Side-chain swaps in a minibinder against a Lachnospiraceae VWFA domain-containing protein

The target was a VWFA domain-containing protein from Lachnospiraceae, or possibly one domain of it.

Target sequence: MDGLFQEMLGASNVDIDTNVDIVFAIDATESMQPLIDKVKSLTLSFREELEKGLKENRRIIKNLRIKVIVFRDYYVDDKYAMEESQFFILPEEKQEFYNFVSQIKAGGGGDEPESGLEALALALRSDFVKDGDKKRHVIVLFTDASAHPLEQQEDGVPSNYPSNMFKNLGDLYEAWGKGQDSLGSTRNLGVQMAKDAKRLVLFAPSMYPWGEMEYQLENTIRKDMDKGNGGRDLELDDVIALIANSIA

Starting binder sequence: QVDIDLSVMTRTEAKQSFDFVQIQLAEFIANGGKNGVDIRLREPDEDELTDVSVEEAYQRLQAYLNQ

In silico complex, binder last:
Amino acid sequence: MDGLFQEMLGASNVDIDTNVDIVFAIDATESMQPLIDKVKSLTLSFREELEKGLKENRRIIKNLRIKVIVFRDYYVDDKYAMEESQFFILPEEKQEFYNFVSQIKAGGGGDEPESGLEALALALRSDFVKDGDKKRHVIVLFTDASAHPLEQQEDGVPSNYPSNMFKNLGDLYEAWGKGQDSLGSTRNLGVQMAKDAKRLVLFAPSMYPWGEMEYQLENTIRKDMDKGNGGRDLELDDVIALIANSIA
Amino acid sequence: QVDIDLSVMTRTEAKQSFDFVQIQLAEFIANGGKNGVDIRLREPDEDELTDVSVEEAYQRLQAYLNQ
Repeated sequence: MDGLFQEMLGASNVDIDTNVDIVFAIDATESMQPLIDKVKSLTLSFREELEKGLKENRRIIKNLRIKVIVFRDYYVDDKYAMEESQFFILPEEKQEFYNFVSQIKAGGGGDEPESGLEALALALRSDFVKDGDKKRHVIVLFTDASAHPLEQQEDGVPSNYPSNMFKNLGDLYEAWGKGQDSLGSTRNLGVQMAKDAKRLVLFAPSMYPWGEMEYQLENTIRKDMDKGNGGRDLELDDVIALIANSIA
Repeated sequence: QVDIDLSVMTRTEAKQSFDFVQIQLAEFIANGGKNGVDIRLREPDEDELTDVSVEEAYQRLQAYLNQ
């Protein structure tokens, strides 16, 4: 009798109520309109689709917020290079999430590369949820291009370039915390992701830096994107599945 | 999968990918020659990316960057 009762109690412990914050970093350069259209079509049902993707997992979304960062190229697009929303609380603010994404228009960027590393760095600074025993801090980055090396800022930056940006990829990796903390880093860039909560999902080509990043950052998954394809062949079911897997 | 296409990369990008390959080679050796990273490489005079070992990527990138 005790064994069966304990199994029933153990089964009731399979639900893990989790506070989930997601940051979308979306390449909005000229080729990316197909991806942007796909993201727009997902916005109003995003929480429902994500919960459906988690159906066979113990992870239950308690609170869900999503923020959007839109990036292009600091070296070409000047004041339009980087835009970001607040966190939208889902489902309550799904219309506001839809409205923000609906105003994104692909454009700018010129030839590769783009400011994807700067977008990732800004995503790391997001005011991620601190409350609750179980949390997921997820960054999802979408691009069909390589990224400017952060070292390029040494040659000069536009006036809107973030003043406290990582100087190189190694500093960004230390901030992500391969050693789980950034205490040895000489750079304090305000990263607020909790060690056990952080997840990175890359929809990006295998080119610098995205292919390397998959091997260098813990809790990182990359789905390959064809260079310059704008996510034309990316399926929304795959997007949801990969995000759900990163939360589980 | 890591693609290192020297025909379209700046020398700064190539140097950073070489730093990555150095780390991966050291880890490969430390792990007894197991779990090497999947690399494709293309030099400027080649038609397409081809699969290479981490050791080969190291040697070819080192030679390229010494030119």

All structures and binding effects described here are computed estimates that only experiments could confirm.

The first candidate carried V2→I/E13→R. The binder's V2, in its first strand, lay against target G211, E212 and Y215, while E13, in its first helix, rested on target P149 and Y208. The pair was predicted to destabilize the complex greatly, so the starting design remained the baseline. No reliable bound structure emerged, and the effects of added bulk and reversed charge could not be separated.

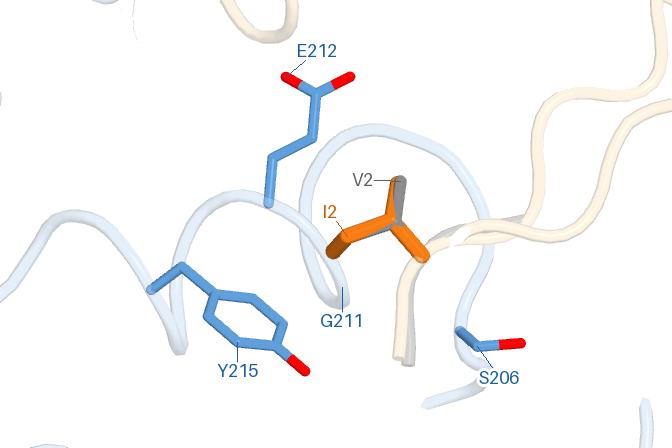
V2→I overlaid on the baseline pose near target G211, E212 and Y215, with the old side chain gray, the new one orange and target residues blue. Only one of the repeated predictions is pictured each time, with dashes for its possible hydrogen bonds; the text counts only contacts that most of the models share.

V2→N changed only the valine that touched target G211, E212 and Y215. The modelled interface deteriorated sharply, and the swap was dropped. The binder could not be placed with confidence. Asparagine is close to valine in size but polar and less suited to strands, which suggested a need for a compact hydrophobic residue here.

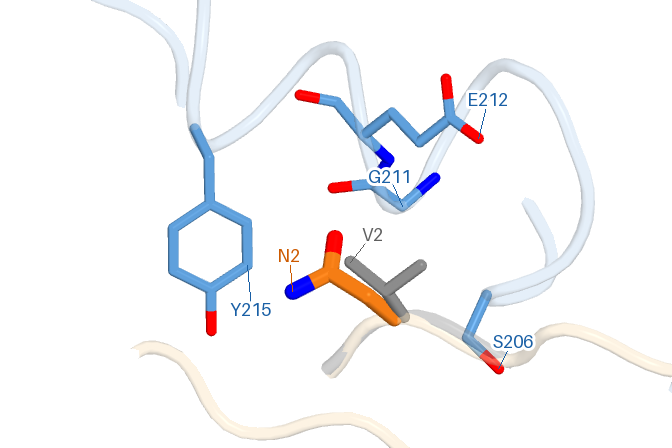
V2→N overlaid on the baseline pose, beside target G211, E212 and Y215.

In D3→L/F20→Y, one swap replaced the strand residue that paired its backbone with target S206, and the other altered the first-helix ring lying on target E212, Y215 and Q216. A large destabilization was predicted, and neither was kept. With no dependable pose, the cause stayed open between the lost acidic group and the added hydroxyl.

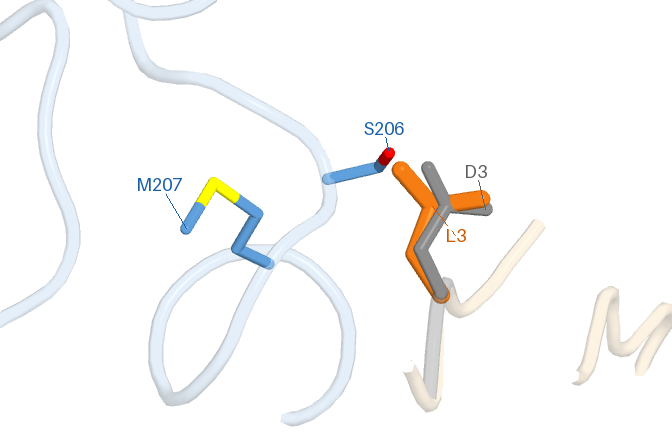
D3→L superimposed on the baseline pose, near target S206 and M207.

S17→Y/F20→Y altered neighbouring turns of the first helix, where S17 had hydrogen-bonded to target E212 and F20 had covered target E212, Y215 and Q216. The modelled interface deteriorated severely, leaving the baseline in place. The bound arrangement was uncertain. A ring in place of the small serine may have crowded the target helix, though the hydroxyl at position 20 could also have been responsible.

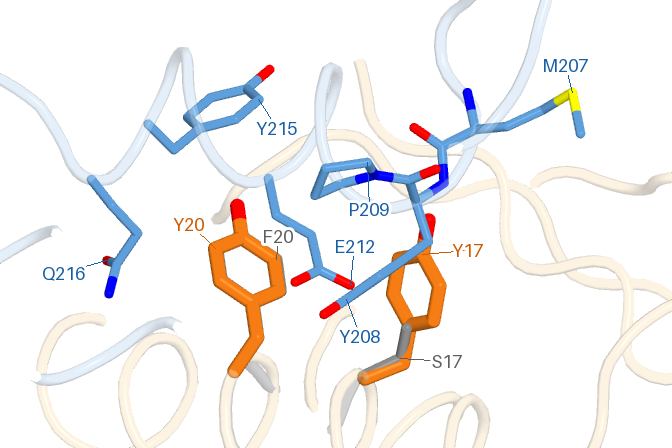
S17→Y/F20→Y overlaid on the baseline pose, with target Y208, E212, Y215 and Q216.

D3→I/V37→R replaced the strand partner of target S206 and a loop valine that leaned on target Y215. This candidate was predicted to destabilize the complex strongly and was set aside. It gave no trustworthy pose. A long, charged arginine might have been a poor substitute for valine against the aromatic ring, but its effect was not isolated.

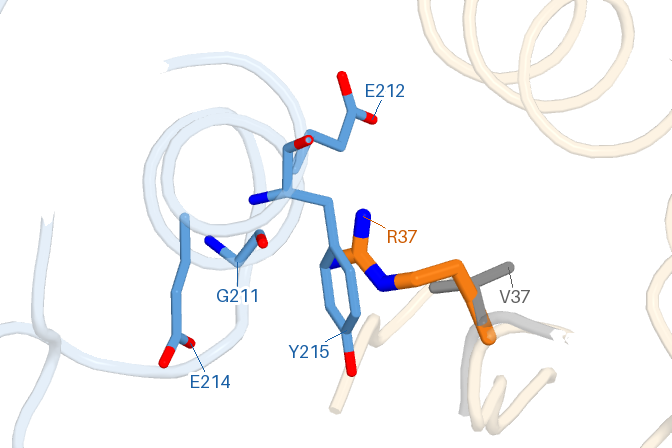
V37→R superimposed on the baseline pose, near target E214 and Y215.

Next came Q1→M/E13→Q. At the binder's N-terminus, Q1 had touched target S206 and hydrogen-bonded through its backbone to target Y215 and R222, while E13 had rested on target P149 and Y208. The modelled interface improved greatly, and this candidate became the baseline. M1 kept the backbone bonds, and Q13 preserved the packing while adding a hydrogen bond to the backbone of target A147. An amide can donate a hydrogen bond where a carboxylate cannot, and it brings no negative charge to this acidic surface. That was a plausible source of the gain, although methionine may have contributed.

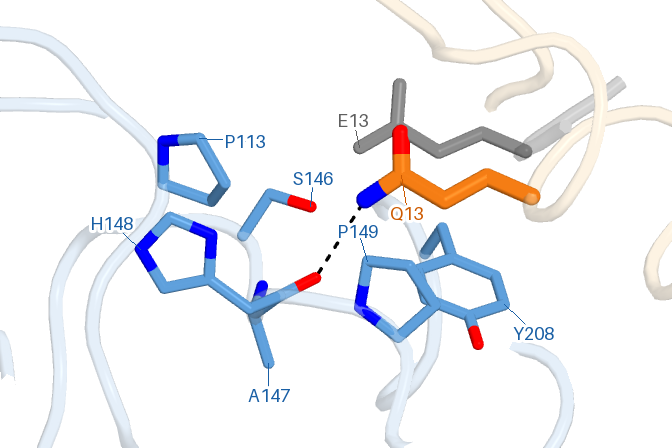
E13→Q beside target S146, A147, P149 and Y208.

T10→F replaced a binder loop residue that only grazed target P149. The swap was predicted to destabilize the complex severely and was not retained. No convincing pose was obtained, and so faint an original contact did not explain the loss. Perhaps the bulky ring disturbed the loop leading into the first helix.

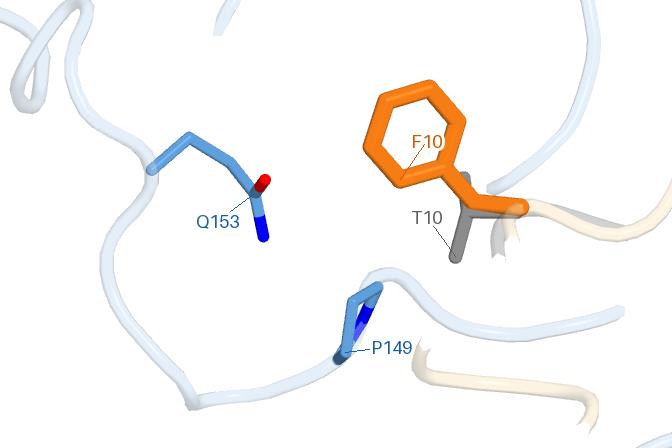
T10→F overlaid on the baseline pose, near target P149 and Q153.

D3→E lengthened the acidic strand residue that lay against target S206 and bonded to its backbone. The modelled interface was essentially unchanged, so the baseline kept D3. E3 preserved those contacts and reached target K227 to form a salt bridge. The cost of desolvating and ordering flexible charged side chains may have cancelled the attraction.

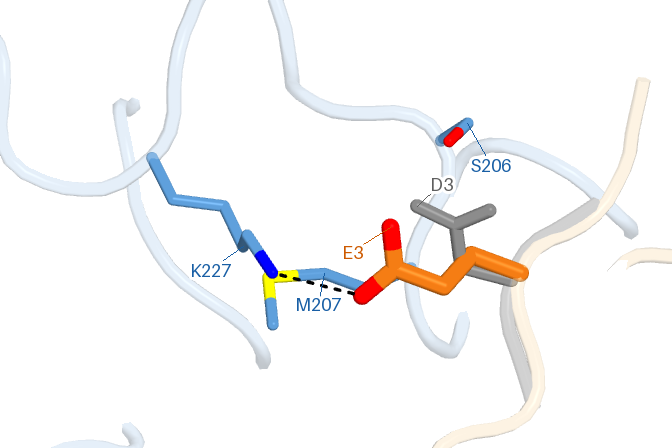
D3→E with target S206, M207 and K227.

T10→Y/Q16→V exchanged the loop threonine at the edge of target P149 and a first-helix glutamine that hydrogen-bonded to target E151 and Y208 while packing against the latter. The result was a steep deterioration of the modelled interface, and both swaps were discarded. The binder's placement was unresolved. Valine could not have made glutamine's side-chain bonds, but T10→F suggested that a ring at position 10 might have been damaging enough alone.

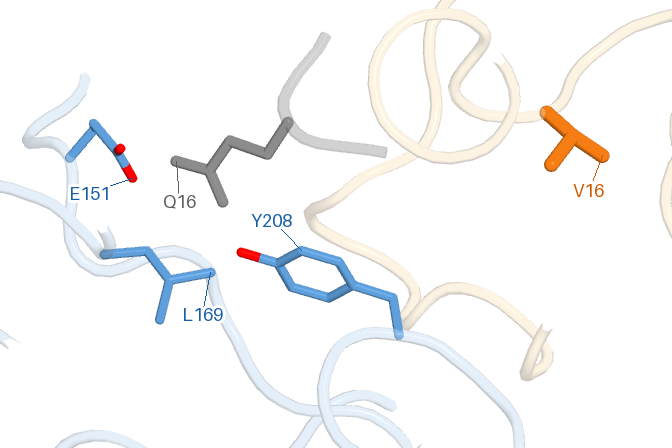
Q16→V superimposed on the baseline pose, with target E151, L169 and Y208.

M1→Y changed the terminal residue whose backbone bonded to target Y215 and R222. Predicted stability stayed about level, and M1 remained. Y1 held the backbone bond to target Y215, touched target S206 and hydrogen-bonded to target D224, while the bond to R222 disappeared. These gains and losses apparently balanced.

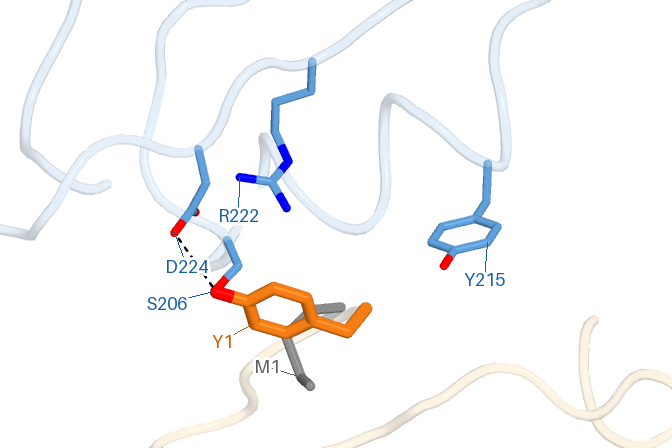
M1→Y among target S206, Y215, R222 and D224.

Q16→D put a shorter, acidic side chain in place of the glutamine bonded to target E151 and Y208. It was predicted to stabilize the complex and entered the baseline. D16 kept the hydrogen bond and packing with target Y208 and also settled against target L169, although its charge now lay near that of target E151. The closer fit seemingly outweighed the repulsion.

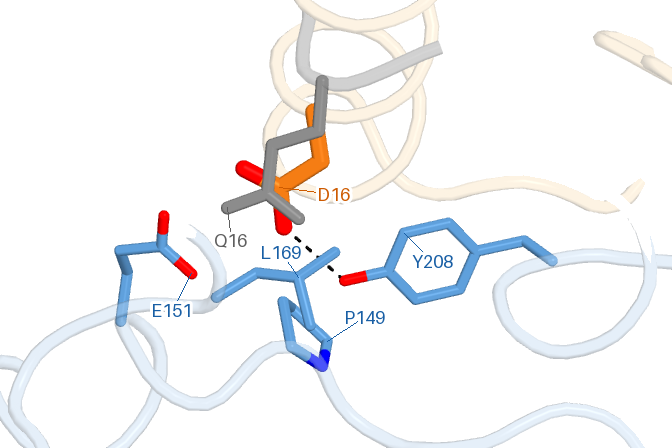
Q16→D beside target E151, L169 and Y208.

D16→R reversed the charge of that aspartate, which sat near target E151, touched L169 and bonded to Y208. The modelled interface deteriorated sharply, and D16 stayed. R16 formed a salt bridge with target E151 and still touched Y208, but lacked the Y208 hydrogen bond and the L169 contact. Farther away, binder D3 lost a hydrogen bond to target S206. Accommodating the long side chain probably cost more than the charge pairing returned.

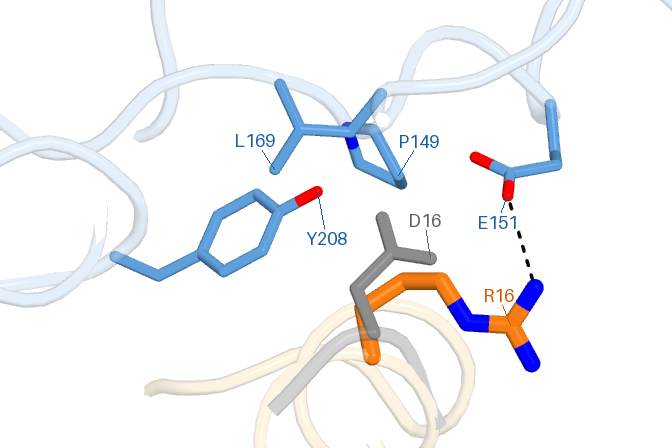
D16→R with target E151, L169 and Y208.

With D16→P, the binder's contact with target L169 and Y208 passed to a proline. A large destabilization of the complex was predicted, and the baseline stood. P16 retained only packing against target Y208. Proline's side chain cannot hydrogen-bond, and its ring may also have strained the binder's helix.

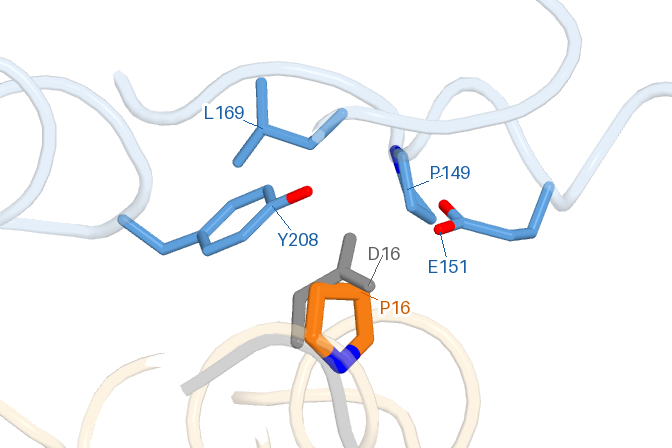
D16→P near target E151, L169 and Y208.

D16→Y/I23→F placed aromatic rings along the first helix, where D16 had engaged target L169 and Y208 and I23 had scarcely reached target Q216. Together they were predicted to destabilize the complex greatly, and neither was carried forward. Y16 touched target E151 and L169 and hydrogen-bonded to E151 and the G170 backbone, but no longer met Y208. F23 found no lasting partner. Binder T12 also lost its packing against target P149, and binder Q13 lost a bond it made to target S146 in the baseline. The helix may have shifted, though neither swap could be singled out.

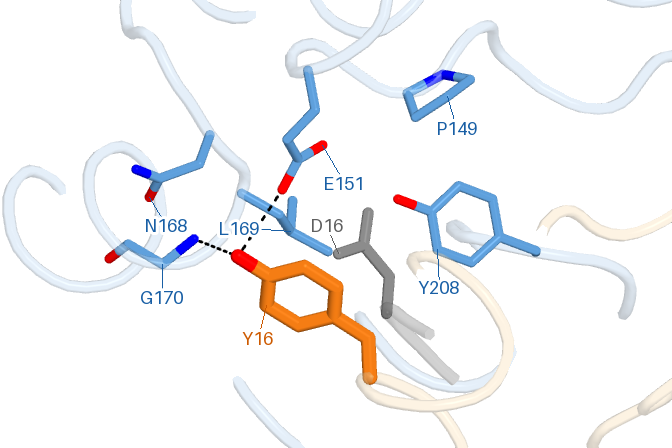
D16→Y among target E151, L169, G170 and Y208.

T10→D/D38→P involved two binder loops, in which T10 brushed target P149 and D38 had no consistent target contact. The modelled interface improved, and both swaps joined the baseline. D10 still only skimmed target P149, whereas P38 now rested on target Y215. Proline may have stiffened its loop while offering nonpolar surface, and aspartate often suits the approach to a helix. Their separate shares were unknown.

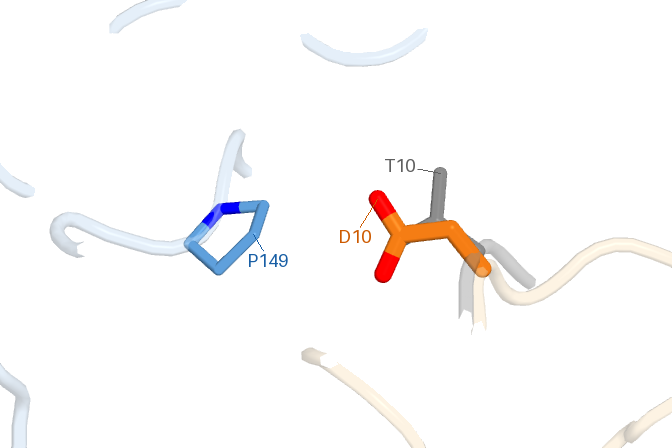
T10→D beside target P149.

Q13→M/D16→E returned to the first helix. Q13 had bonded to target S146 and A147 and lain on P149 and Y208, while D16 had touched target L169 and bonded to Y208. The modelled interface neither improved nor deteriorated appreciably, so the baseline was retained. M13 gave up the hydrogen bonds but extended its packing to target P113. E16, still near target E151, kept the Y208 bond and added one to the L169 backbone, while binder P38 lost contact with target Y215. The new interactions appeared to offset the missing ones.

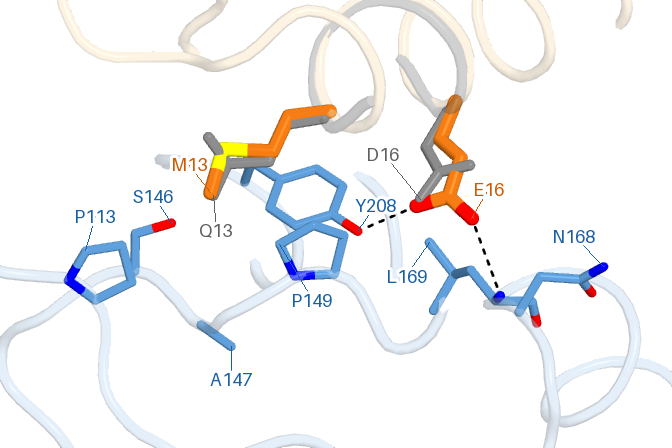
Q13→M/D16→E with target P113, S146, A147, P149, L169 and Y208.

F20→K put a flexible, positive side chain where the binder's ring had covered target E212, Y215 and Q216. It was predicted to destabilize the complex severely and was rejected. No reliable pose remained. Any attraction to target E212 presumably fell short of replacing the ring's broad nonpolar surface.

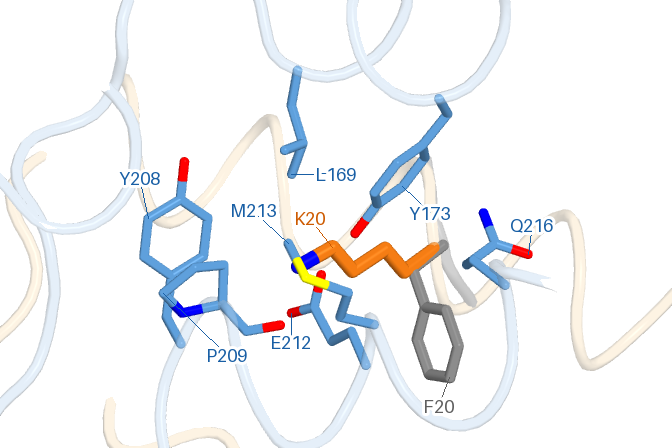
F20→K overlaid on the baseline pose, near target Y208, E212 and Q216.

M1→L/Q13→W replaced the methionine that, in this baseline, touched target S206 and bonded through its backbone to Y215 and R222, along with the glutamine contacting target S146, A147, P149 and Y208. The modelled interface deteriorated greatly, and neither swap was adopted. The binding geometry could not be established. Since position 1 had accepted quite different side chains, crowding by tryptophan was the likelier, though unproven, cause.

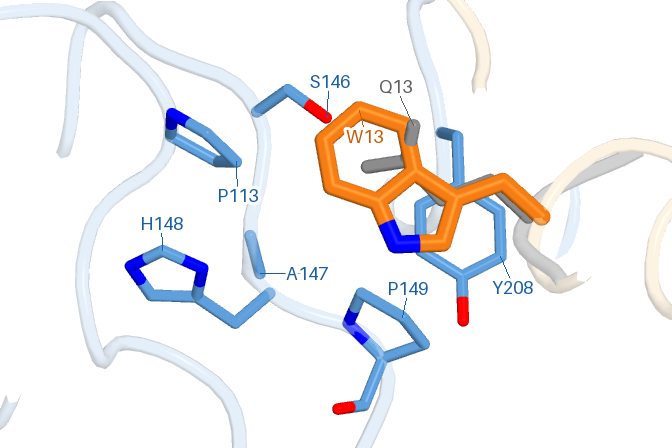
Q13→W superimposed on the baseline pose, with target S146, A147, P149 and Y208.

The best design overall carried Q1→M/T10→D/E13→Q/Q16→D/D38→P. Its interface was modelled with confidence, and together its swaps were predicted to stabilize the complex greatly relative to the start.

Final binder sequence: MVDIDLSVMDRTQAKDSFDFVQIQLAEFIANGGKNGVPIRLREPDEDELTDVSVEEAYQRLQAYLNQ

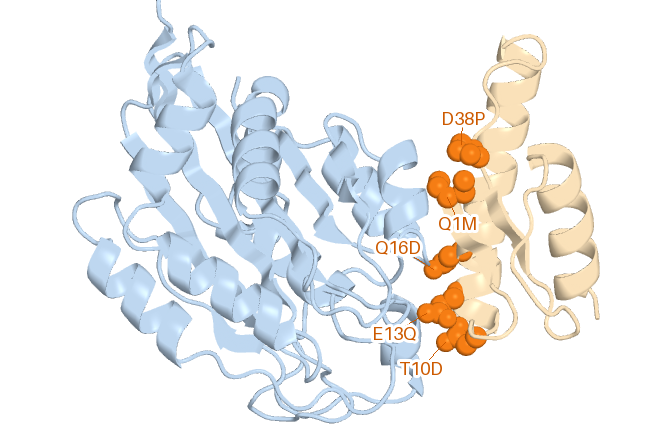
The whole final complex, with the target pale blue, the binder pale orange and the side chains that differ from the start as orange spheres.

Against the target helix bearing E212, Y215 and Q216, the predictions favored nonpolar binder side chains: a compact valine at position 2 and phenylalanine at 20, with V37 and P38 also lying on target Y215. The binder's small S17 supplied a hydrogen bond to target E212. Binder positions 1 and 3 bonded largely through their backbones. Methionine and tyrosine served about equally at 1, as did aspartate and glutamate at 3.

Against the target loops around P149 and Y208, the predictions favored an uncharged, unbranched residue at binder position 13, either glutamine or, alongside E16, methionine. Position 16 did best with an acidic side chain that both hydrogen-bonded to target Y208 and touched target L169. The swaps to avoid, judged singly, were asparagine at 2, phenylalanine at 10, arginine or proline at 16 and lysine at 20. Hydrophobic residues at 3 and new or enlarged rings along the first helix were also disfavored, but were tested only in pairs. Overall, the predictions rewarded close fit and well-placed hydrogen bonds more than added salt bridges.